Designing a minibinder against a DUF4365 domain-containing protein

The binder covered a surface built from beta strands, their neighbouring loops and a short helical stretch, mostly hydrophobic but with polar side chains scattered through it. That surface belongs to a DUF4365 domain-containing protein from Xanthomonadaceae, and the sequence used may be just one domain of it. Every structure and binding effect described here was predicted by computation, and none was measured.

Target sequence: MPDVSRDVRIKMLAERSSYVENVLCHALVAGLSSLLWQRDPERSLQVFNSEVDNAGFDVILACDNQLRYVQLKQAHAEKTPSHVSVRAPFALLPGACVVLMSHGLNDLSLANFRFYGGASPIEPMPDIASFAVSKSPGRRAPDGTRKVRENYRNVRVSQFHGPLNWPQLFEALFPAV

Starting binder, 69 residues: MTLLERLQRDYRELAAKVPEGDEDMQGLLQILSILVKILRDQPGRDGEVIRNFFRAPRAVIEALRAAQQ

Folding the sequences together gives this model.
Amino acid sequence: MPDVSRDVRIKMLAERSSYVENVLCHALVAGLSSLLWQRDPERSLQVFNSEVDNAGFDVILACDNQLRYVQLKQAHAEKTPSHVSVRAPFALLPGACVVLMSHGLNDLSLANFRFYGGASPIEPMPDIASFAVSKSPGRRAPDGTRKVRENYRNVRVSQFHGPLNWPQLFEALFPAV
Amino acid sequence: MTLLERLQRDYRELAAKVPEGDEDMQGLLQILSILVKILRDQPGRDGEVIRNFFRAPRAVIEALRAAQQ
Repeated sequence: MPDVSRDVRIKMLAERSSYVENVLCHALVAGLSSLLWQRDPERSLQVFNSEVDNAGFDVILACDNQLRYVQLKQAHAEKTPSHVSVRAPFALLPGACVVLMSHGLNDLSLANFRFYGGASPIEPMPDIASFAVSKSPGRRAPDGTRKVRENYRNVRVSQFHGPLNWPQLFEALFPAV
Repeated sequence: MTLLERLQRDYRELAAKVPEGDEDMQGLLQILSILVKILRDQPGRDGEVIRNFFRAPRAVIEALRAAQQ
């Protein structure tokens, strides 16, 4: 589509962020499941989504009865953000992690990832308490001001492992024993 | 099922204490409820599976209790 400009696509990523996040989550699950099928069709990837808004995670992934509590972040492939906002209470759970999905601007394709988490599903992610507290979007008070969300931290992307391809992401999520 | 019954009781006790407006604690409660469902729906699991799943609910319970202090 030669008529859709880069600026329009970037604007739509922001304006339709919930839809884009849902598309990318499905793409992530499909890619990991396809990789697992190629390697061992007797194993499966289980996916558990939150039943309510504001759960603090986007998806729970399970493989071989090991769990990852995943916060999903995304950016288009032409620009890597300097930091991402991570919800701190969930960072302490064994298996908690953050996956930054680098997607194609034009087609939302995934081939490049960054990972912040413990070495295995039984470990929590590395401590984030030293990172700056974020002012994440939240409920406005009646006077129009926003609450500072003290339970969110701006984790620097330079601290993530990556870039990773599909097999490397799978290994980061579910390392072989 | 004794471990599952204990987790269900802990969930109910913690849920009664968590303020409805505390989004972070409500999120942790939701994770705990999901973990209880996973454990309930996978009977016959070996000891390693139980240890891994039990470890996760304990961490959530500890985080909820710490936030109450």

In the starting model, the binder's second helix supplied most of the contacts, running from the target's Arg87 and Phe90 across to its Phe48, with the third helix alongside. Each design was made from, and compared with, the best one available at the time, which I call the template.

1. The predicted consequence of L28I was weakened binding. Leu28, in the binder's second helix, had rested against the target's Phe90, and with isoleucine the binder could not be placed reliably. The two residues are the same size, but isoleucine branches closer to the backbone, so I suspect that shape mattered here.

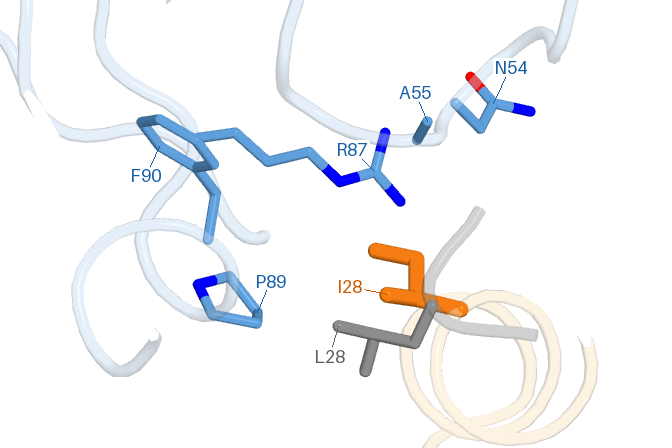
L28I near the target's Arg87, Pro89 and Phe90, with the old side chain gray, the new one orange and target residues blue, as in all the close-ups. In every panel, a dashed line is a polar contact in that particular model; a bond that most other predictions lack is treated as absent in the text.

2. The way I read the prediction, I31V was a loss for binding. Ile31, a turn further along, had nestled among the target's Phe57, Tyr69, Phe90 and Leu93. Valine left the binding arrangement uncertain. It is one carbon shorter and may have underfilled this largely aromatic cluster.

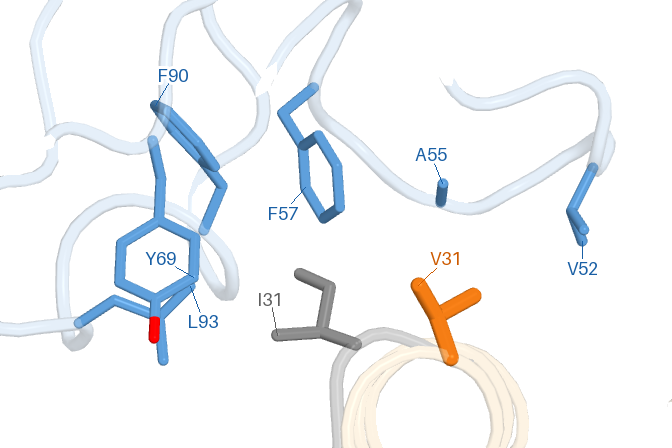
I31V with the target's Phe57, Tyr69, Phe90 and Leu93.

3. When the binder took on L28W, its predicted engagement with the target was impaired. The contact between Leu28 and the target's Phe90 gave way to a complex too uncertain to interpret. An indole can pair well with a phenyl ring, but it needs room. Taken with the isoleucine result, this suggested that greasiness alone was not enough at this position.

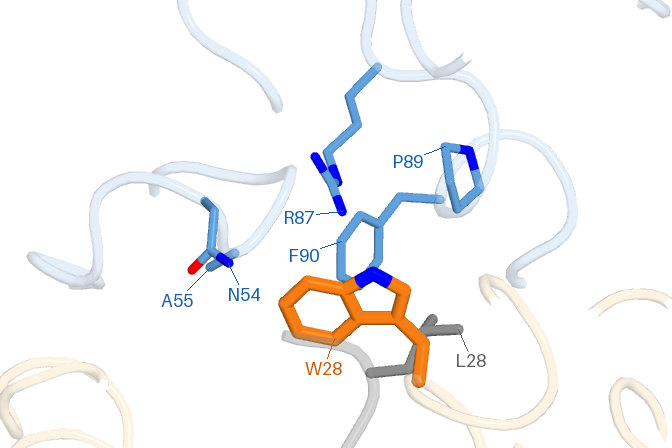
L28W beside the target's Pro89 and Phe90.

4. With D24Y, the modelled complex seemed more loosely bound. Asp24, early in the second helix, had formed a salt bridge with the target's Arg87, hydrogen-bonded to Asn151 and leaned on Pro89. No dependable placement emerged for the variant. Tyrosine removes the charge and adds bulk, and either could have disturbed this polar anchor.

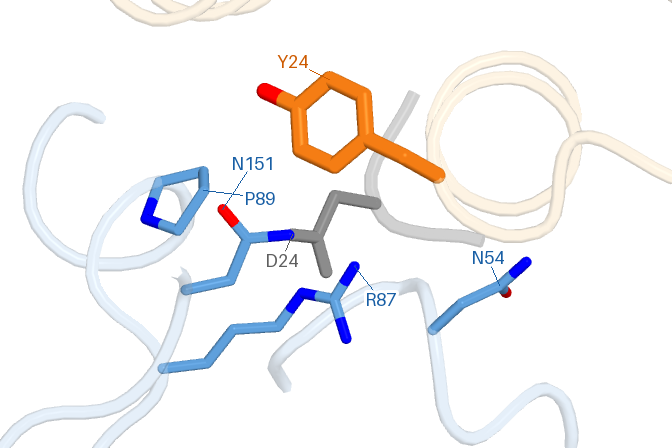
D24Y with the target's Arg87, Pro89 and Asn151.

5. Carrying V60I, the binder was essentially unchanged in predicted binding. Isoleucine, in the third helix, met the target's Leu93 just as valine had. The binder's Asn52 and Ala56 picked up contacts with the target's Ile122 and Tyr69, respectively, while its Phe53 lost touch with Asn65. The extra carbon was accommodated without evident benefit, and the template kept valine.

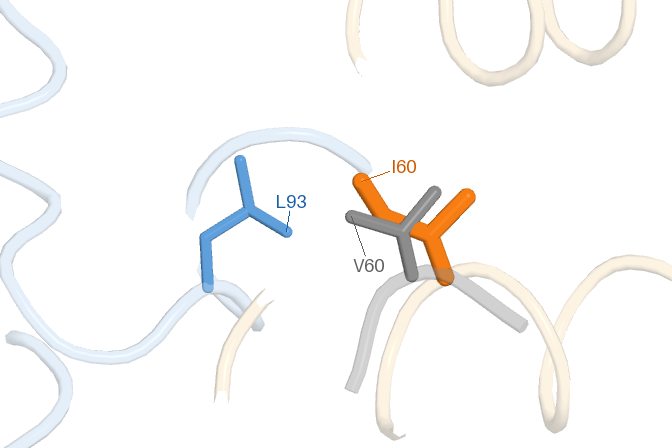
V60I next to the target's Leu93.

6. Q30K resulted in weaker predicted binding. Gln30, in the second helix, had hydrogen-bonded to the target's Ser50 and to the backbone of Val52, both in a loop. With lysine, the binder's position was in doubt. An amide both donates and accepts hydrogen bonds, whereas lysine only donates and brings a charge, which probably suited that loop less well.

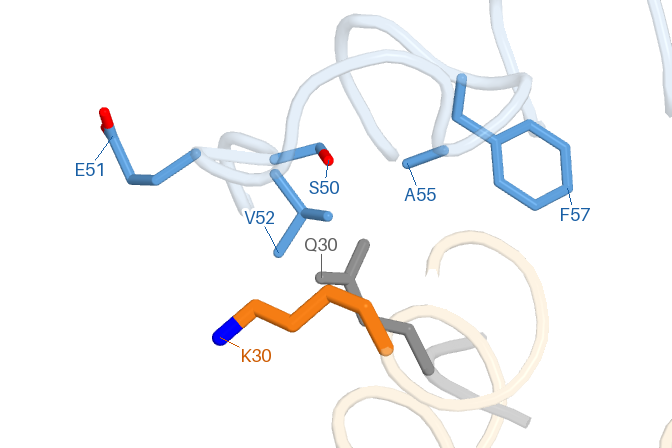
Q30K near the target's Ser50, Glu51 and Val52.

7. To my eye, I34L was a loss for predicted binding. Ile34, also in the second helix, had lain against the target's Phe57 and Ile60, and the leucine variant gave no trustworthy arrangement. Volume and hydrophobicity were conserved, so the likeliest explanation was that this patch matched isoleucine's branching better.

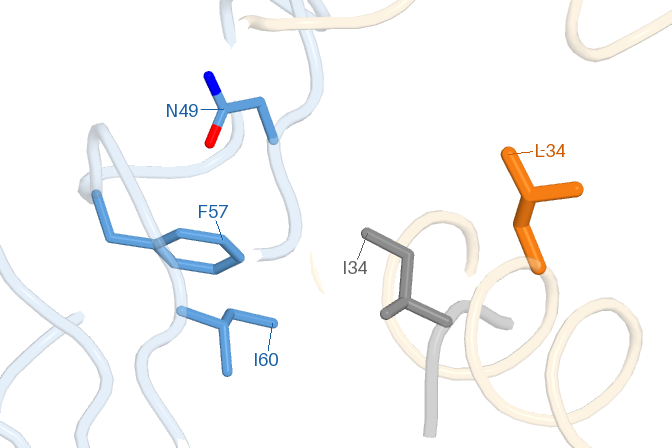
I34L with the target's Asn49, Phe57 and Ile60.

8. Once the binder took on I38L, its engagement was expected to be preserved. Leucine, toward the end of the second helix, kept isoleucine's contact with the target's Phe48, although the binder's Gln30 lost its hydrogen bond to Ser50. This site appeared less particular about branching than position 34. With nothing gained, the starting design remained the template.

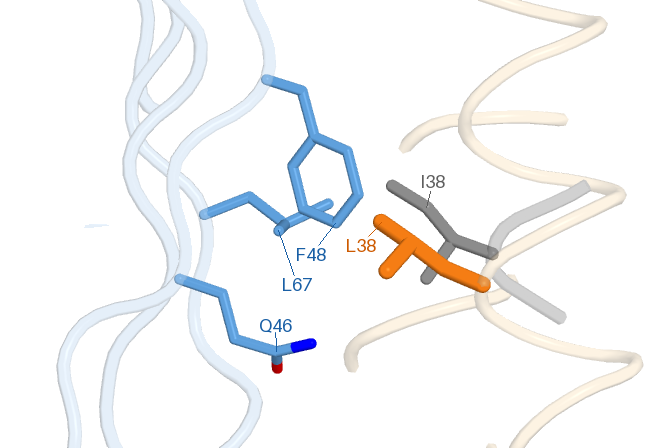
I38L with the target's Gln46, Phe48 and Leu67.

9. With P57V, the complex seemed more tightly bound in the prediction. Pro57, in the third helix, had made no consistent contact, whereas valine reached the target's Leu93. The binder also shifted: its Leu28 now touched Leu93 too, its Arg45 hydrogen-bonded to the target's Gln46 and Asn65, and its Phe53 left Asn65. Replacing proline restores a backbone NH, so a more regular helix may have contributed alongside the new hydrophobic contact. This design became the template.

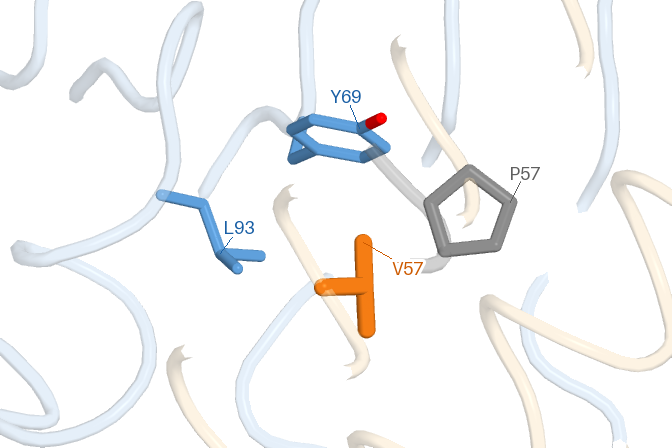
P57V near the target's Tyr69 and Leu93, with the old binder laid onto the new pose.

10. Carrying I38A, the binder was impaired in predicted binding relative to the new template. Alanine still touched the target's Phe48, but hydrogen bonds from the following binder loop disappeared, Gln42 to the target's Gln46 and Arg45 to its Asn65. Since leucine had been tolerated, I inferred that this position needed hydrophobic bulk, both to cover the ring and perhaps to support that loop.

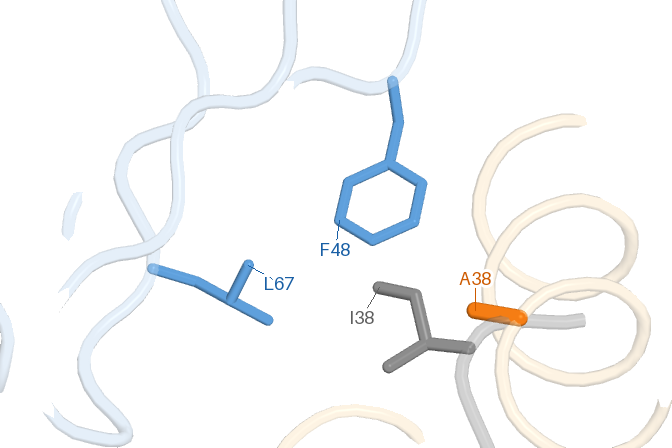
I38A with the target's Phe48 and Leu67.

11. The computed consequence of A67M was preserved binding. Neither alanine nor methionine, near the end of the third helix, held a lasting contact with the target. A hydrogen bond appeared elsewhere, from the binder's Arg45 to the backbone of the target's Asp64, without appreciable benefit. The mutation was not carried forward.

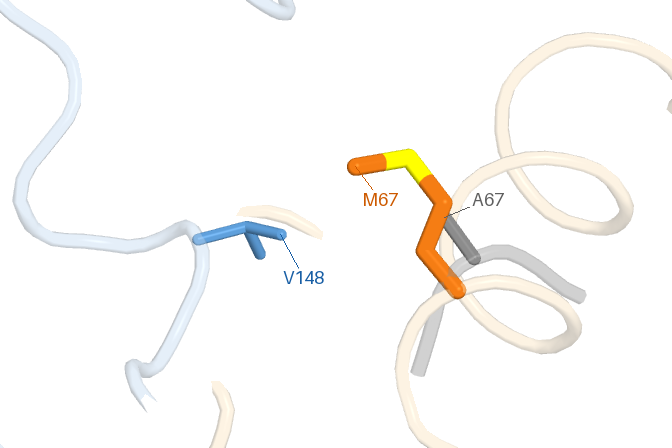
A67M with the target's Val148.

12. As I read it, D22Y was a large loss for predicted binding. Asp22, in the loop before the second helix, had no persistent partner on the target, yet with tyrosine the binder could not be positioned with any assurance. The contacts did not explain this. Aspartate often caps the start of a helix, so an effect on the binder's own structure was possible.

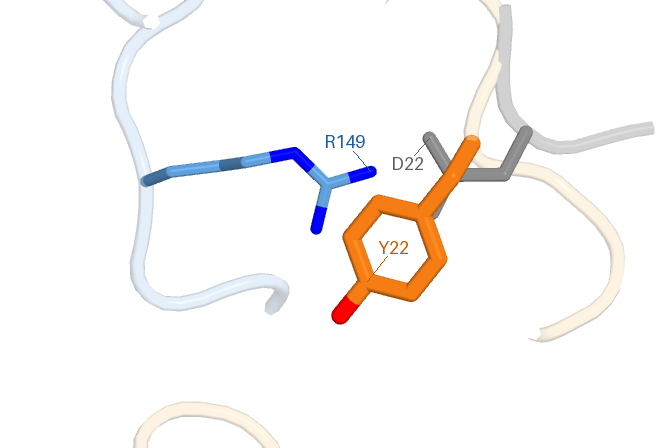
D22Y and the target's Arg149, with the variant laid onto the earlier design's pose.

13. When the binder took on D24N, its predicted engagement was severely impaired. In this template, Asp24 paired with the target's Arg87 and lay against Pro89; asparagine gave no convincing complex. Because it keeps nearly the same shape without the charge, this pointed to the salt bridge more clearly than tyrosine had.

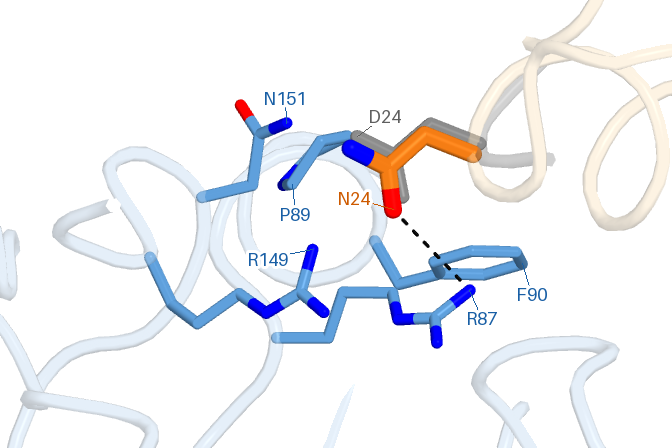
D24N with the target's Arg87, Pro89 and Asn151.

14. With R45F, the modelled complex seemed far more tightly bound. Arg45, in the loop between the second and third helices, had hydrogen-bonded to the target's Gln46 and Asn65. Phenylalanine instead settled against Asn65 and Leu67, and the binder's neighbouring Asp46 gained contact with Asn65, including a backbone hydrogen bond. Covering a leucine with a rigid ring was probably worth more than the bonds of a flexible arginine, which compete with water. This became the template.

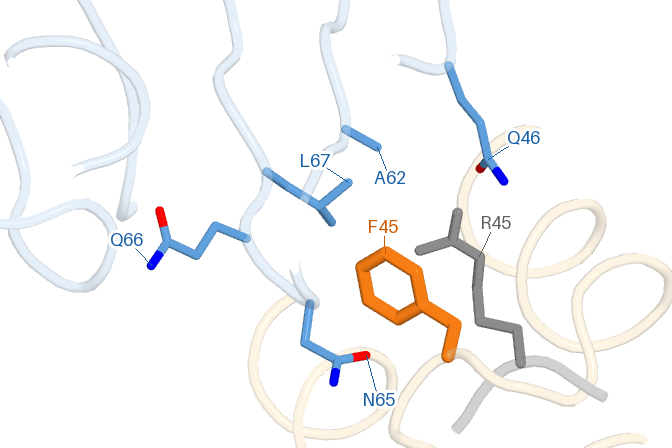
R45F with the target's Gln46, Asn65 and Leu67.

15. Carrying F53H, the binder was greatly improved in predicted binding over that template. Histidine, in the third helix, retained phenylalanine's contacts with the target's Leu67, Tyr69 and Pro94 and added a hydrogen bond to Tyr69. Elsewhere, the binder's Glu23 gained a hydrogen bond to the target's Asn54, and its Ile31 lost contact with Ile60. The imidazole plausibly kept the benefit of a flat ring while offering the tyrosine a polar partner. The mutation was carried forward.

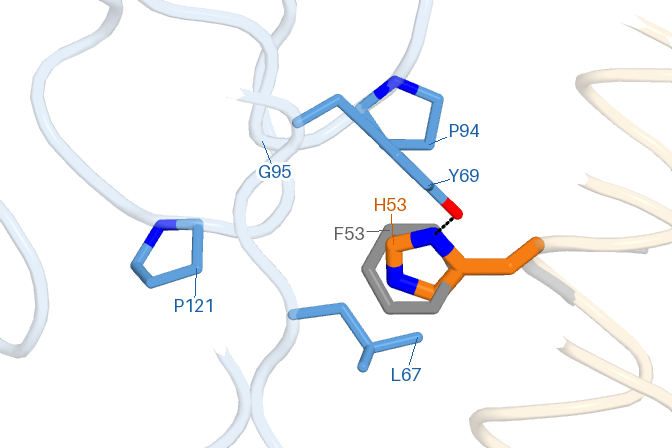
F53H with the target's Leu67, Tyr69 and Pro94.

16. Introduced into this template, L28I led to weakened predicted binding. Leu28 had spanned the target's Phe90 and Leu93, whereas isoleucine reached only Phe90. A new contact between the binder's Val49 and the target's Asn65 did not compensate. This time the model could be read, and it supported the idea that leucine's shape and reach mattered.

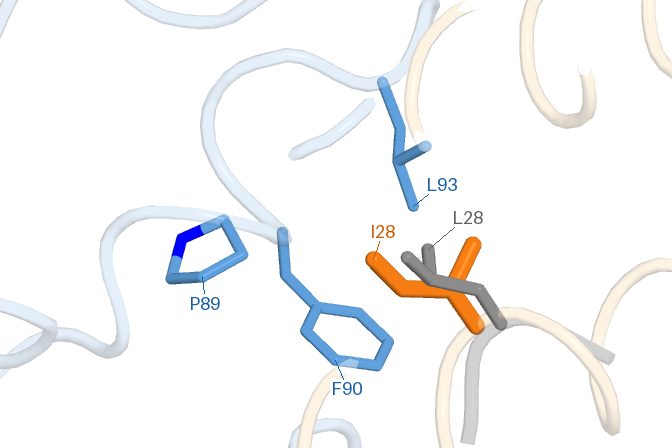
L28I with the target's Pro89, Phe90 and Leu93.

The best design overall was the fifteenth, carrying R45F/F53H/P57V. It was predicted to bind far better than the starting design, and its interface was modelled with confidence.

Final binder: MTLLERLQRDYRELAAKVPEGDEDMQGLLQILSILVKILRDQPGFDGEVIRNHFRAVRAVIEALRAAQQ

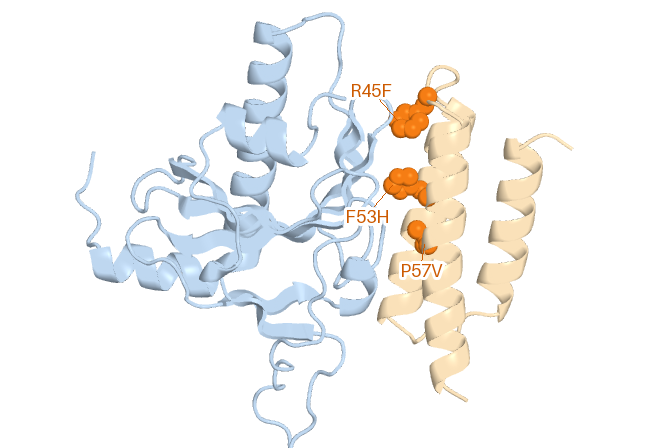
The whole final complex, with the target pale blue, the binder pale orange and the side chains that differ from the start as orange spheres.

For this target, the predictions favored a closely fitted hydrophobic stripe on the binder's second helix: leucine at 28 against the target's Phe90 and Leu93, isoleucine at 31 and 34 around Phe57, and isoleucine or leucine at 38 over Phe48. They also favored specific polar partners, with the binder's Asp24 facing the target's Arg87 and its Gln30 facing Ser50. Beyond that helix, they preferred phenylalanine at 45 against the target's Asn65 and Leu67, histidine at 53 bonding to Tyr69, and valine at 57 against Leu93, where valine or isoleucine at 60 served about equally.

They argued against removing the charge at binder position 24, putting lysine at 30, shrinking 31 or 38, enlarging 28 to tryptophan, or swapping leucine and isoleucine at 28 or 34. They also favored keeping the binder's Asp22 over tyrosine, even though it made no consistent contact with the target.